Designing a minibinder against a single-stranded DNA-binding protein

The surface covered by the binder combines short strands, the turn between them and a nearby helix, with an exposed tryptophan and several acidic side chains. It belongs to a single-stranded DNA-binding protein from an uncultured Actinomyces species. All structures and binding outcomes here come from computation, not experiment.

Target sequence: MAIEATITGNLGADPEVRWTQGGQQVTELRICATPRRQRRGADGKPSGEWEDAGEPFWVRAALWGERYSWVADTCRKGDGISVAGTLALVAFTGRDGQRREAHEVLNPRLLGTTAARRQYQAQRRQYQAQRRQYQAQRSQAPAPGNVTGQPGGGTSWASQPMPTEPPF

Starting binder, 86 residues: MAEELRRLRAELARGARELLREFAGDARTPAVRKALREFIRVAEGGEFADGSADLASVSPSDQRRSLRSRYRYVKYLQRRYRRARQ

Predicted structure:
């Protein structure tokens, strides 16, 4: 029997990169999620506004493999993050030798981060700027028959429109 | 086997020290410098950074795998920061 959950929250610490005894890279996450519910109006019906509905819920997740190096590189404490997987209560021994328990998302799938959203928006703006530059360059290109008497220095390479590479 | 692992450790530690000099004094690269120092410590016989086991309790095959994976992570950080500086 398993509990499947999607945890959307904020990082409570910078992601940490560690290696297992078997030599596999692991990116460890500490996620804080605060339950939300719709505020109810005087008539008892939902108002469409949202409020905190309980104590912060702390969850750990371990992202296995080198493909997650970007998470540790780009995400910091406070960044938004969403993971899905099996929610479990996992026992371990703390640094003080005491038996402790923590919630963990097992076999996590990373659904998104606010860091990735910032990168996407930056790439989109860069692509839009490249398209505008390409269009301006095409509108300024001289007609092919107007290039007479130019020095043999090949200065007309700018007069031929060149395809703009996609930013992706 | 023991000699082959020792040579690998020395080779990777040397490469990591060269990279650490590249980022010396660059305030924008604390994560790269930290990863390099931790890598060198492990390669030169230090304890694994996770603290779960010492090198004597880890098989040579697992040690080689760990060292290579750690070095690839350092190279990833190096490439990213080099691109950001350009």
């Amino acid at each position: 029997m398993a509990i499947e959950a999607t945890i959307t929250g904020n990082l409570g610490a910078d992601p940490e990169v560690r290696w297992t005894q078997g030599g596999q890279q692991v990116t460890e996450l500490r996620i804080c999620a605060t339950p939300r519910r719709q505020r109810r109006g005087a008539d008892g019906k939902p108002s469409g506004e949202w409020e905190d509905a309980g104590e912060p819920f702390w969850v750990r997740a371990a992202l296995w493999g080198e493909r997650y190096s970007w998470v540790a590189d780009t995400c910091r404490k406070g960044d938004g993050i969403s993971v899905a997987g099996t929610l479990a209560l996992v026992a371990f021994t703390g640094r003080d030798g005491q038996r402790r328990e923590a919630h963990e998302v097992l076999n996590p799938r990373l659904l998104g981060t606010t860091a990735a959203r910032r990168q996407y928006q930056a790439q989109r703006r860069q692509y839009q700027a490249q398209r505008r530059q390409y269009q301006a360059q095409r509108s300024q290109a001289p007609a092919p028959g107007n290039v007479t008497g130019q020095p043999g220095g090949g200065t007309s390479w700018a007069s031929q429109p060149m395809p703009t590479e996609p930013p992706f | 086997m023991a000699e082959e692992l020792r040579r690998l450790r020395a080779e990777l530690a040397r490469g990591a020290r060269e990279l650490l000099r590249e980022f010396a004094g660059d305030a924008r690269t604390p994560a790269v410098r930290k990863a390099l120092r931790e890598f060198i410590r492990v390669a030169e016989g230090g304890e694994f950074a996770d603290g779960s086991a010492d090198l004597a309790s880890v098989s040579p095959s697992d040690q080689r795998r760990s060292l290579r994976s750690r070095y690839r992570y350092v190279k990833y950080l190096q490439r990213r920061y080099r691109r950001a500086r350009q």

The binder initially docks mainly through helix 3. Its Arg65 hydrogen-bonds to the backbone of target Gly22, while its Ser69, Arg70 and Tyr73 meet target Trp19. Its Arg72 pairs with target Glu66, and its Tyr76, Leu77 and Arg80 gather around target Asp73. Each mutant is built on and compared with the reference, the best design so far. Replacements always refer to the binder.

Asp50Glu+Ser52Glu+Tyr73Arg+Tyr76Phe is predicted to be severely damaging. No reliable pose emerges. In the reference, binder Tyr73 rests on target Val17, Trp19 and Ser69, and binder Tyr76 hydrogen-bonds to target Asp73. Losing one ring and the other's hydroxyl may matter, though the two loop replacements could contribute.

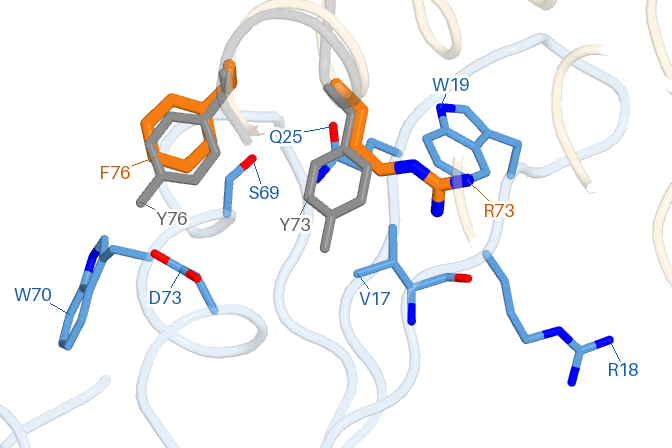
Tyr73Arg and Tyr76Phe overlaid on the reference pose near target Trp19 and Asp73, with old side chains gray, new ones orange and target residues blue. These views use one predicted model apiece and draw its polar contacts as dashes; a bond that most other predictions lack is treated as absent in the text.

For Arg72Phe+Tyr76Ser, the prediction is heavily damaging, with no dependable placement of the binder. Phenylalanine cannot reproduce the salt bridge to target Glu66, and serine is probably too short to cover target Ser69 and Asp73 as tyrosine does.

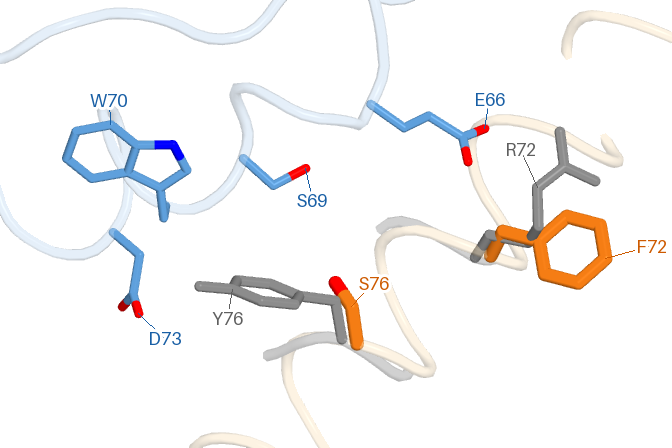
Arg72Phe and Tyr76Ser overlaid on the reference pose near target Glu66 and Asp73.

Gly45Thr+Ala56Ser is predicted to be advantageous and becomes the reference. Neither position, in helix 2 and a loop respectively, makes steady contact with the target. Elsewhere, binder Val32 now packs against target Asp73, binder Lys34 forms a salt bridge with target Glu16, and binder Phe39 meets target Trp19. Replacing a flexible glycine may help settle helix 2, but the two replacements are not tested separately.

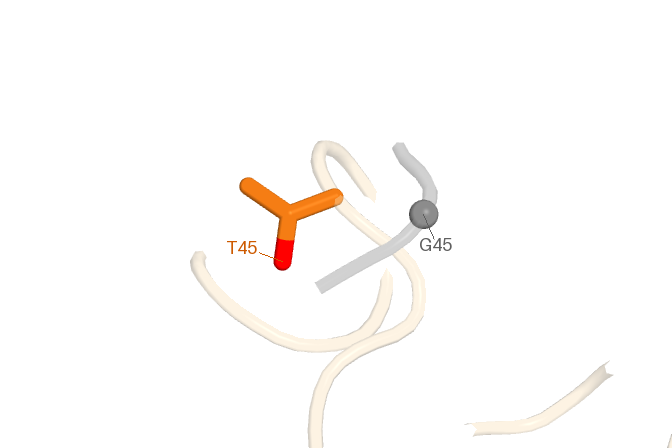
Gly45Thr, with no target residue near enough to draw.

The mutant Arg28Ile+Val32Ala+Ala53Ser+Ser69Arg is predicted to be very damaging. Binder Ser69 had hydrogen-bonded to target Trp19 and Glu66. The much longer arginine reaches the backbone of target Gly22 instead, and binder Arg65 loses its bond there, suggesting competition. Alanine at 32 also gives up the packing on target Asp73, and new contacts elsewhere do not compensate.

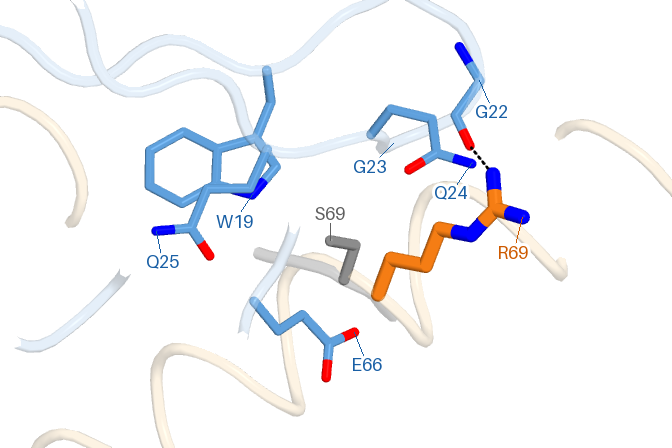
Ser69Arg with target Trp19, Gly22, Gly23 and Glu66.

Arg21Glu+Arg28Leu+Val32Ala+Ser69Arg also comes out as strongly damaging in the prediction. Arginine at 69 again takes target Gly22 from binder Arg65. The pose shifts, separating binder Tyr76 from target Trp70 and binder Leu77 from target Asp73. Both mutants with this arginine also lose binder Arg28 and Val32, so the cause remains unresolved.

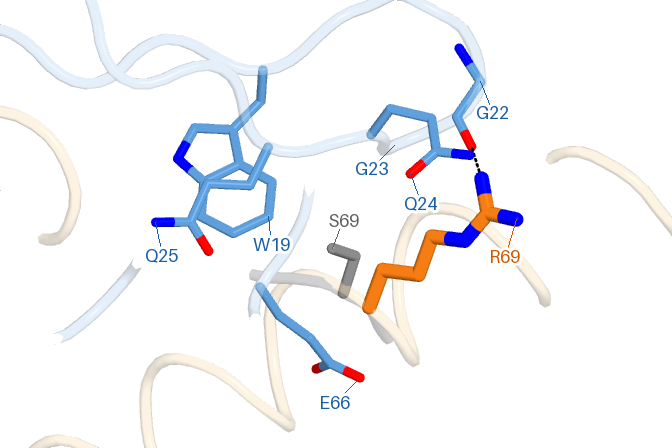
Ser69Arg beside target Trp19, Gly22 and Gly23.

Arg28Asp+Pro30Glu+Phe39Val+Tyr76Gln is predicted to be severely damaging. The aspartate gains a salt bridge with target Arg76, but the glutamate puts negative charge beside target Asp14. Valine still touches target Trp19. Glutamine at 76 trades tyrosine's broad packing and its bond to target Asp73 for a hydrogen bond to target Ser69. A new salt bridge need not make a better interface.

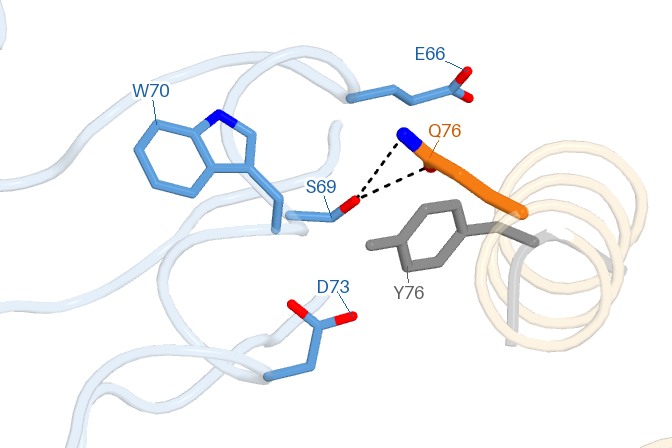
Tyr76Gln with target Ser69, Trp70 and Asp73.

With Arg28Tyr+Phe48Leu, the predicted effect is highly damaging, and the binder finds no convincing pose. Both positions lie in loops, where binder Arg28 only grazes target Arg76 and binder Phe48 has no steady contact. The contacts do not explain this result.

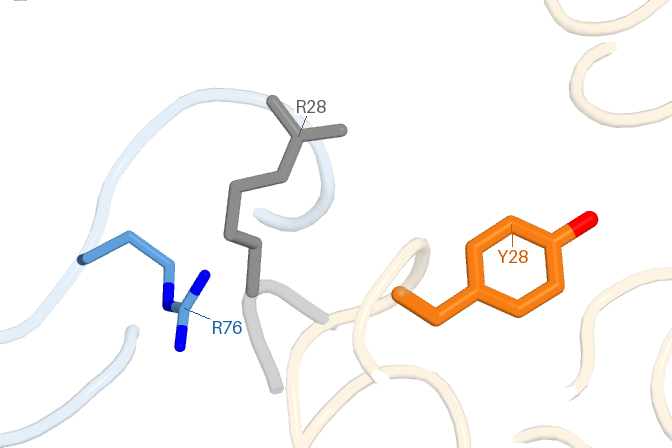
Arg28Tyr overlaid on the reference pose near target Arg76.

Ala31Val+Arg70His is predicted to be badly damaging. Histidine still packs against target Trp19, while valine loses alanine's light touch on target Asp14 and Pro15. The helix 2 contacts of binder Val32, Lys34 and Phe39 all disappear. Perhaps the branched valine fits poorly and unseats that helix, although the histidine could share responsibility.

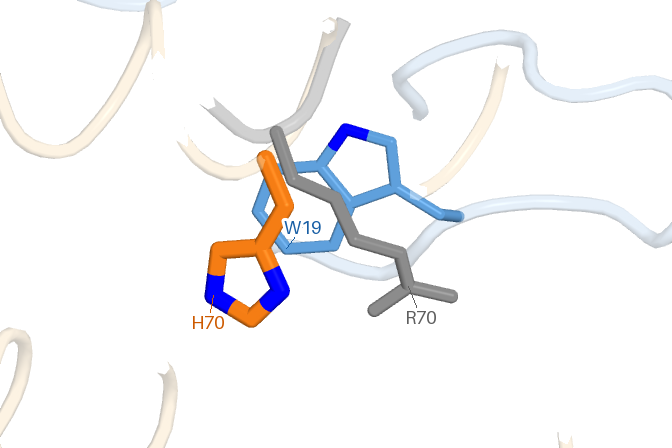
Arg70His beside target Trp19.

The combination Ala27Arg+Phe39Asn+Glu47Gln+Asp54Ser is predicted to be advantageous and is carried forward as the reference. Asparagine keeps the packing on target Trp19, so position 39 does not require a ring. Arginine at 27 only brushes target Arg76, as alanine did, and positions 47 and 54 stay clear of the target. Binder Leu77 even loses contact with target Asp73. The contacts offer little explanation, but adding a base and removing two acids may suit this acidic surface.

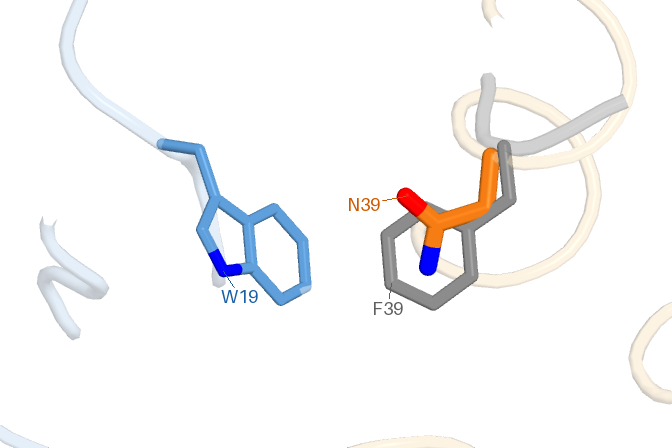
Phe39Asn beside target Trp19.

Asn39His+Ala53Leu+Arg65Tyr+Tyr76Phe is damaging, according to the prediction. Histidine stays on target Trp19, and leucine gains packing on target Gln21. However, tyrosine at 65 lies against target Gly23 without bonding to Gly22, and phenylalanine at 76 keeps target Ser69 and Trp70 but loses Asp73. The extra packing apparently cannot repay the lost hydrogen bonds.

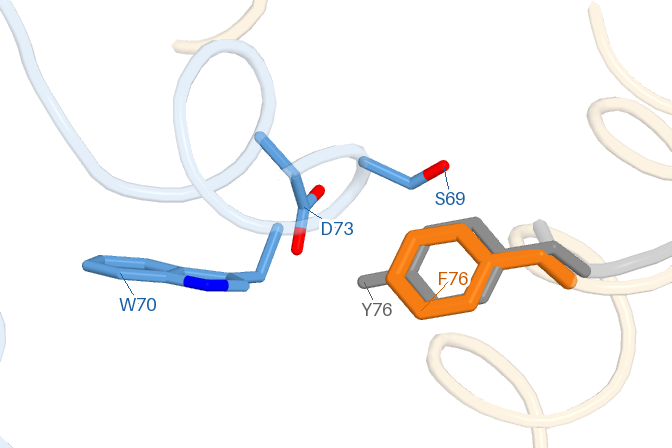
Tyr76Phe with target Ser69, Trp70 and Asp73.

Glu11Arg+Arg17Lys+Ala35Thr+Ile40Val is predicted to be tolerated, with essentially no change, so the reference stays. Threonine in helix 2 adds a hydrogen bond to the backbone of target Val17 and packs on that residue and Trp19. The other three positions make no steady contact. More contacts bring no net gain here.

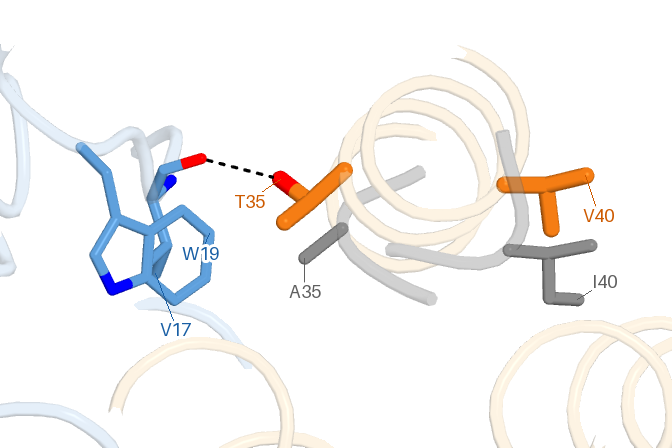
Ala35Thr and Ile40Val with target Val17 and Trp19.

For Ala35Glu+Tyr73Arg, the predicted outcome is damaging. Glutamate packs on target Trp19. Arginine gains a salt bridge to target Asp73 and a bond to the backbone of target Ser69, but gives up tyrosine's contact with target Val17. Binder Val32, Arg72 and Tyr76 each lose some packing too. A flat ring probably fills this partly nonpolar site better.

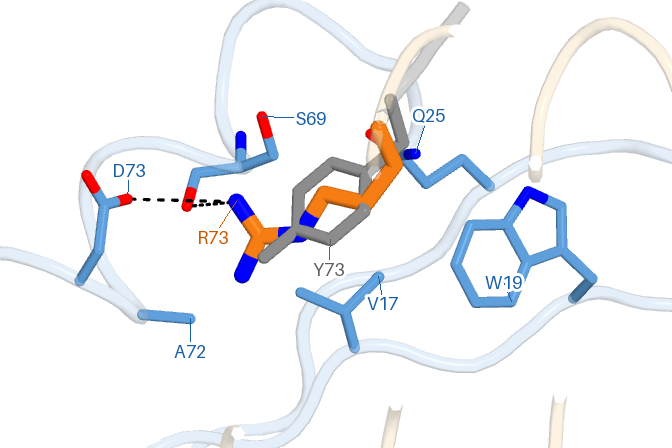
Tyr73Arg among target Val17, Trp19, Ser69 and Asp73.

Ala53Met+Arg65Asn+Ser69Asp+Arg70Gln is predicted to be severely damaging. No credible pose is found. Three of the replacements alter helix 3 residues that hold target Gly22 and Trp19. They also remove two positive charges and add a negative one near target Glu66, which plausibly causes repulsion.

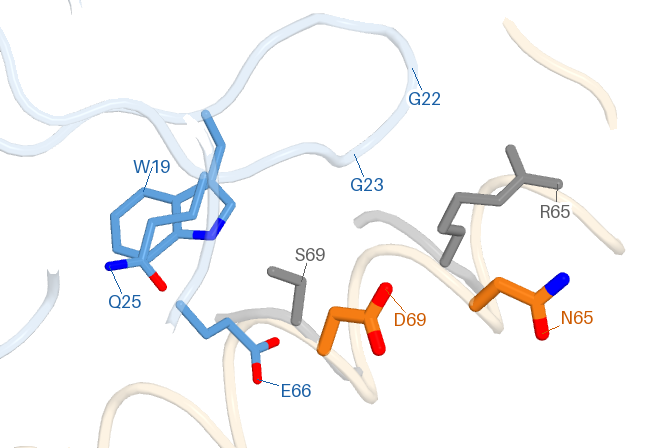
Arg65Asn and Ser69Asp overlaid on the reference pose near target Trp19, Gly22 and Glu66.

The prediction for Pro30Ala+Arg65Lys is that it is tolerated, about level with the reference, which is kept. Alanine skims target Asp14 just as proline did. Lysine loses the hydrogen bond to target Gly22 and only brushes the turn. That bond therefore seems dispensable, at least when the positive charge remains.

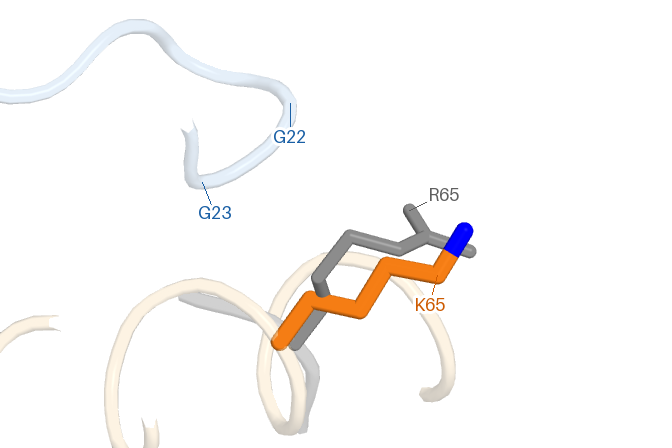
Arg65Lys beside target Gly22 and Gly23.

Ala31Gln+Asp62Gly+Ser66Pro+Tyr76Asp is predicted to be deeply damaging and gives no trustworthy pose. The first three positions touch the target only lightly, but glycine and proline tend to destabilize helices, and both land in helix 3. Aspartate at 76 would also face target Asp73 with a like charge.

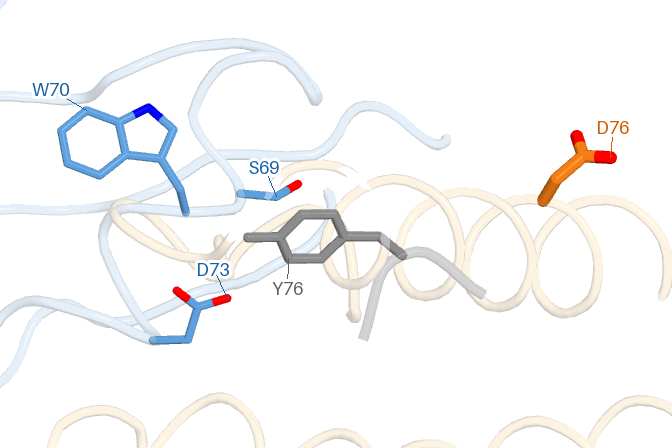
Tyr76Asp overlaid on the reference pose near target Ser69, Trp70 and Asp73.

Ser69Lys+Tyr76Glu has a strongly damaging predicted effect, leaving the binder's placement uncertain. Lysine may be too long for the spot where serine bonds to target Trp19. Glutamate swaps a ring that donates a hydrogen bond to target Asp73 for a charge likely to repel it.

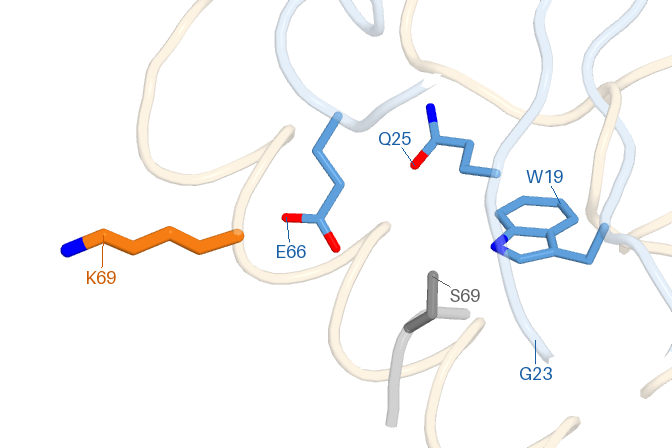
Ser69Lys overlaid on the reference pose near target Trp19 and Glu66.

Ser69Ile+Tyr73Ser is predicted to be damaging. The binder docks differently, with isoleucine against target Gly112 and Trp157 and serine just reaching target Thr113 and Ala116. Removing both a hydrogen bond and a ring from target Trp19 probably leaves too little to hold the original pose.

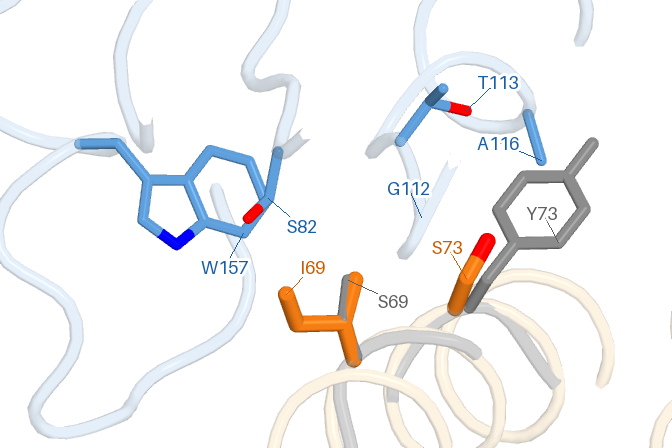
Ser69Ile and Tyr73Ser near target Gly112, Thr113, Ala116 and Trp157, with the old binder laid onto the new pose.

Ala24Pro+Asn39Leu+Val42Leu+Ser66Ala is predicted to be very damaging, and no reliable complex results. In the reference, binder Asn39 packs on target Trp19, binder Ser66 grazes target Gly23, and the other two positions lack steady contacts. These contacts leave the loss unexplained, though the binder's own fold may be disturbed.

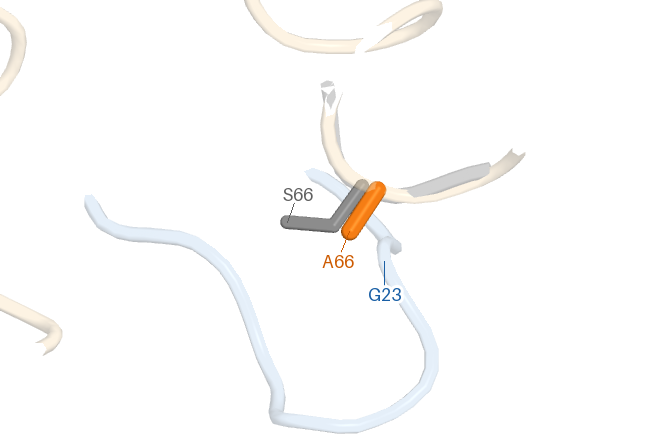
Ser66Ala overlaid on the reference pose near target Gly23.

The best design overall carries Gly45Thr+Ala56Ser and Ala27Arg+Phe39Asn+Glu47Gln+Asp54Ser. It is predicted to be far better than the start, with a confidently modelled interface.

Final binder: MAEELRRLRAELARGARELLREFAGDRRTPAVRKALRENIRVAETGQFADGSASLSSVSPSDQRRSLRSRYRYVKYLQRRYRRARQ

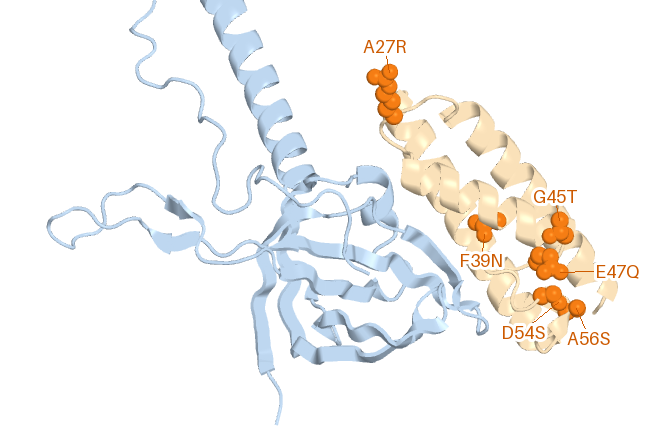
The final complex, with the target pale blue, the binder pale orange and side chains that differ from the start as orange spheres.

The predictions favor a binder whose helix 3 surrounds target Trp19 with a small hydrogen-bonding serine at 69, an arginine at 70 and a tyrosine at 73. They favor tyrosine at 76, whose ring covers the target helix while its hydroxyl bonds to target Asp73. Arginines at 72 and 80 pair with target Glu66 and Asp73, and position 65 accepts arginine or lysine. Helix 2 adds support through valine at 32 on target Asp73, lysine at 34 on target Glu16 and a side chain at 39 on target Trp19, where asparagine suffices.

Since every mutant combines replacements, these preferences are inferences. The predictions argue against large side chains at 69, loss of either tyrosine, acids facing the target's carboxylates, and helix breakers within helix 3.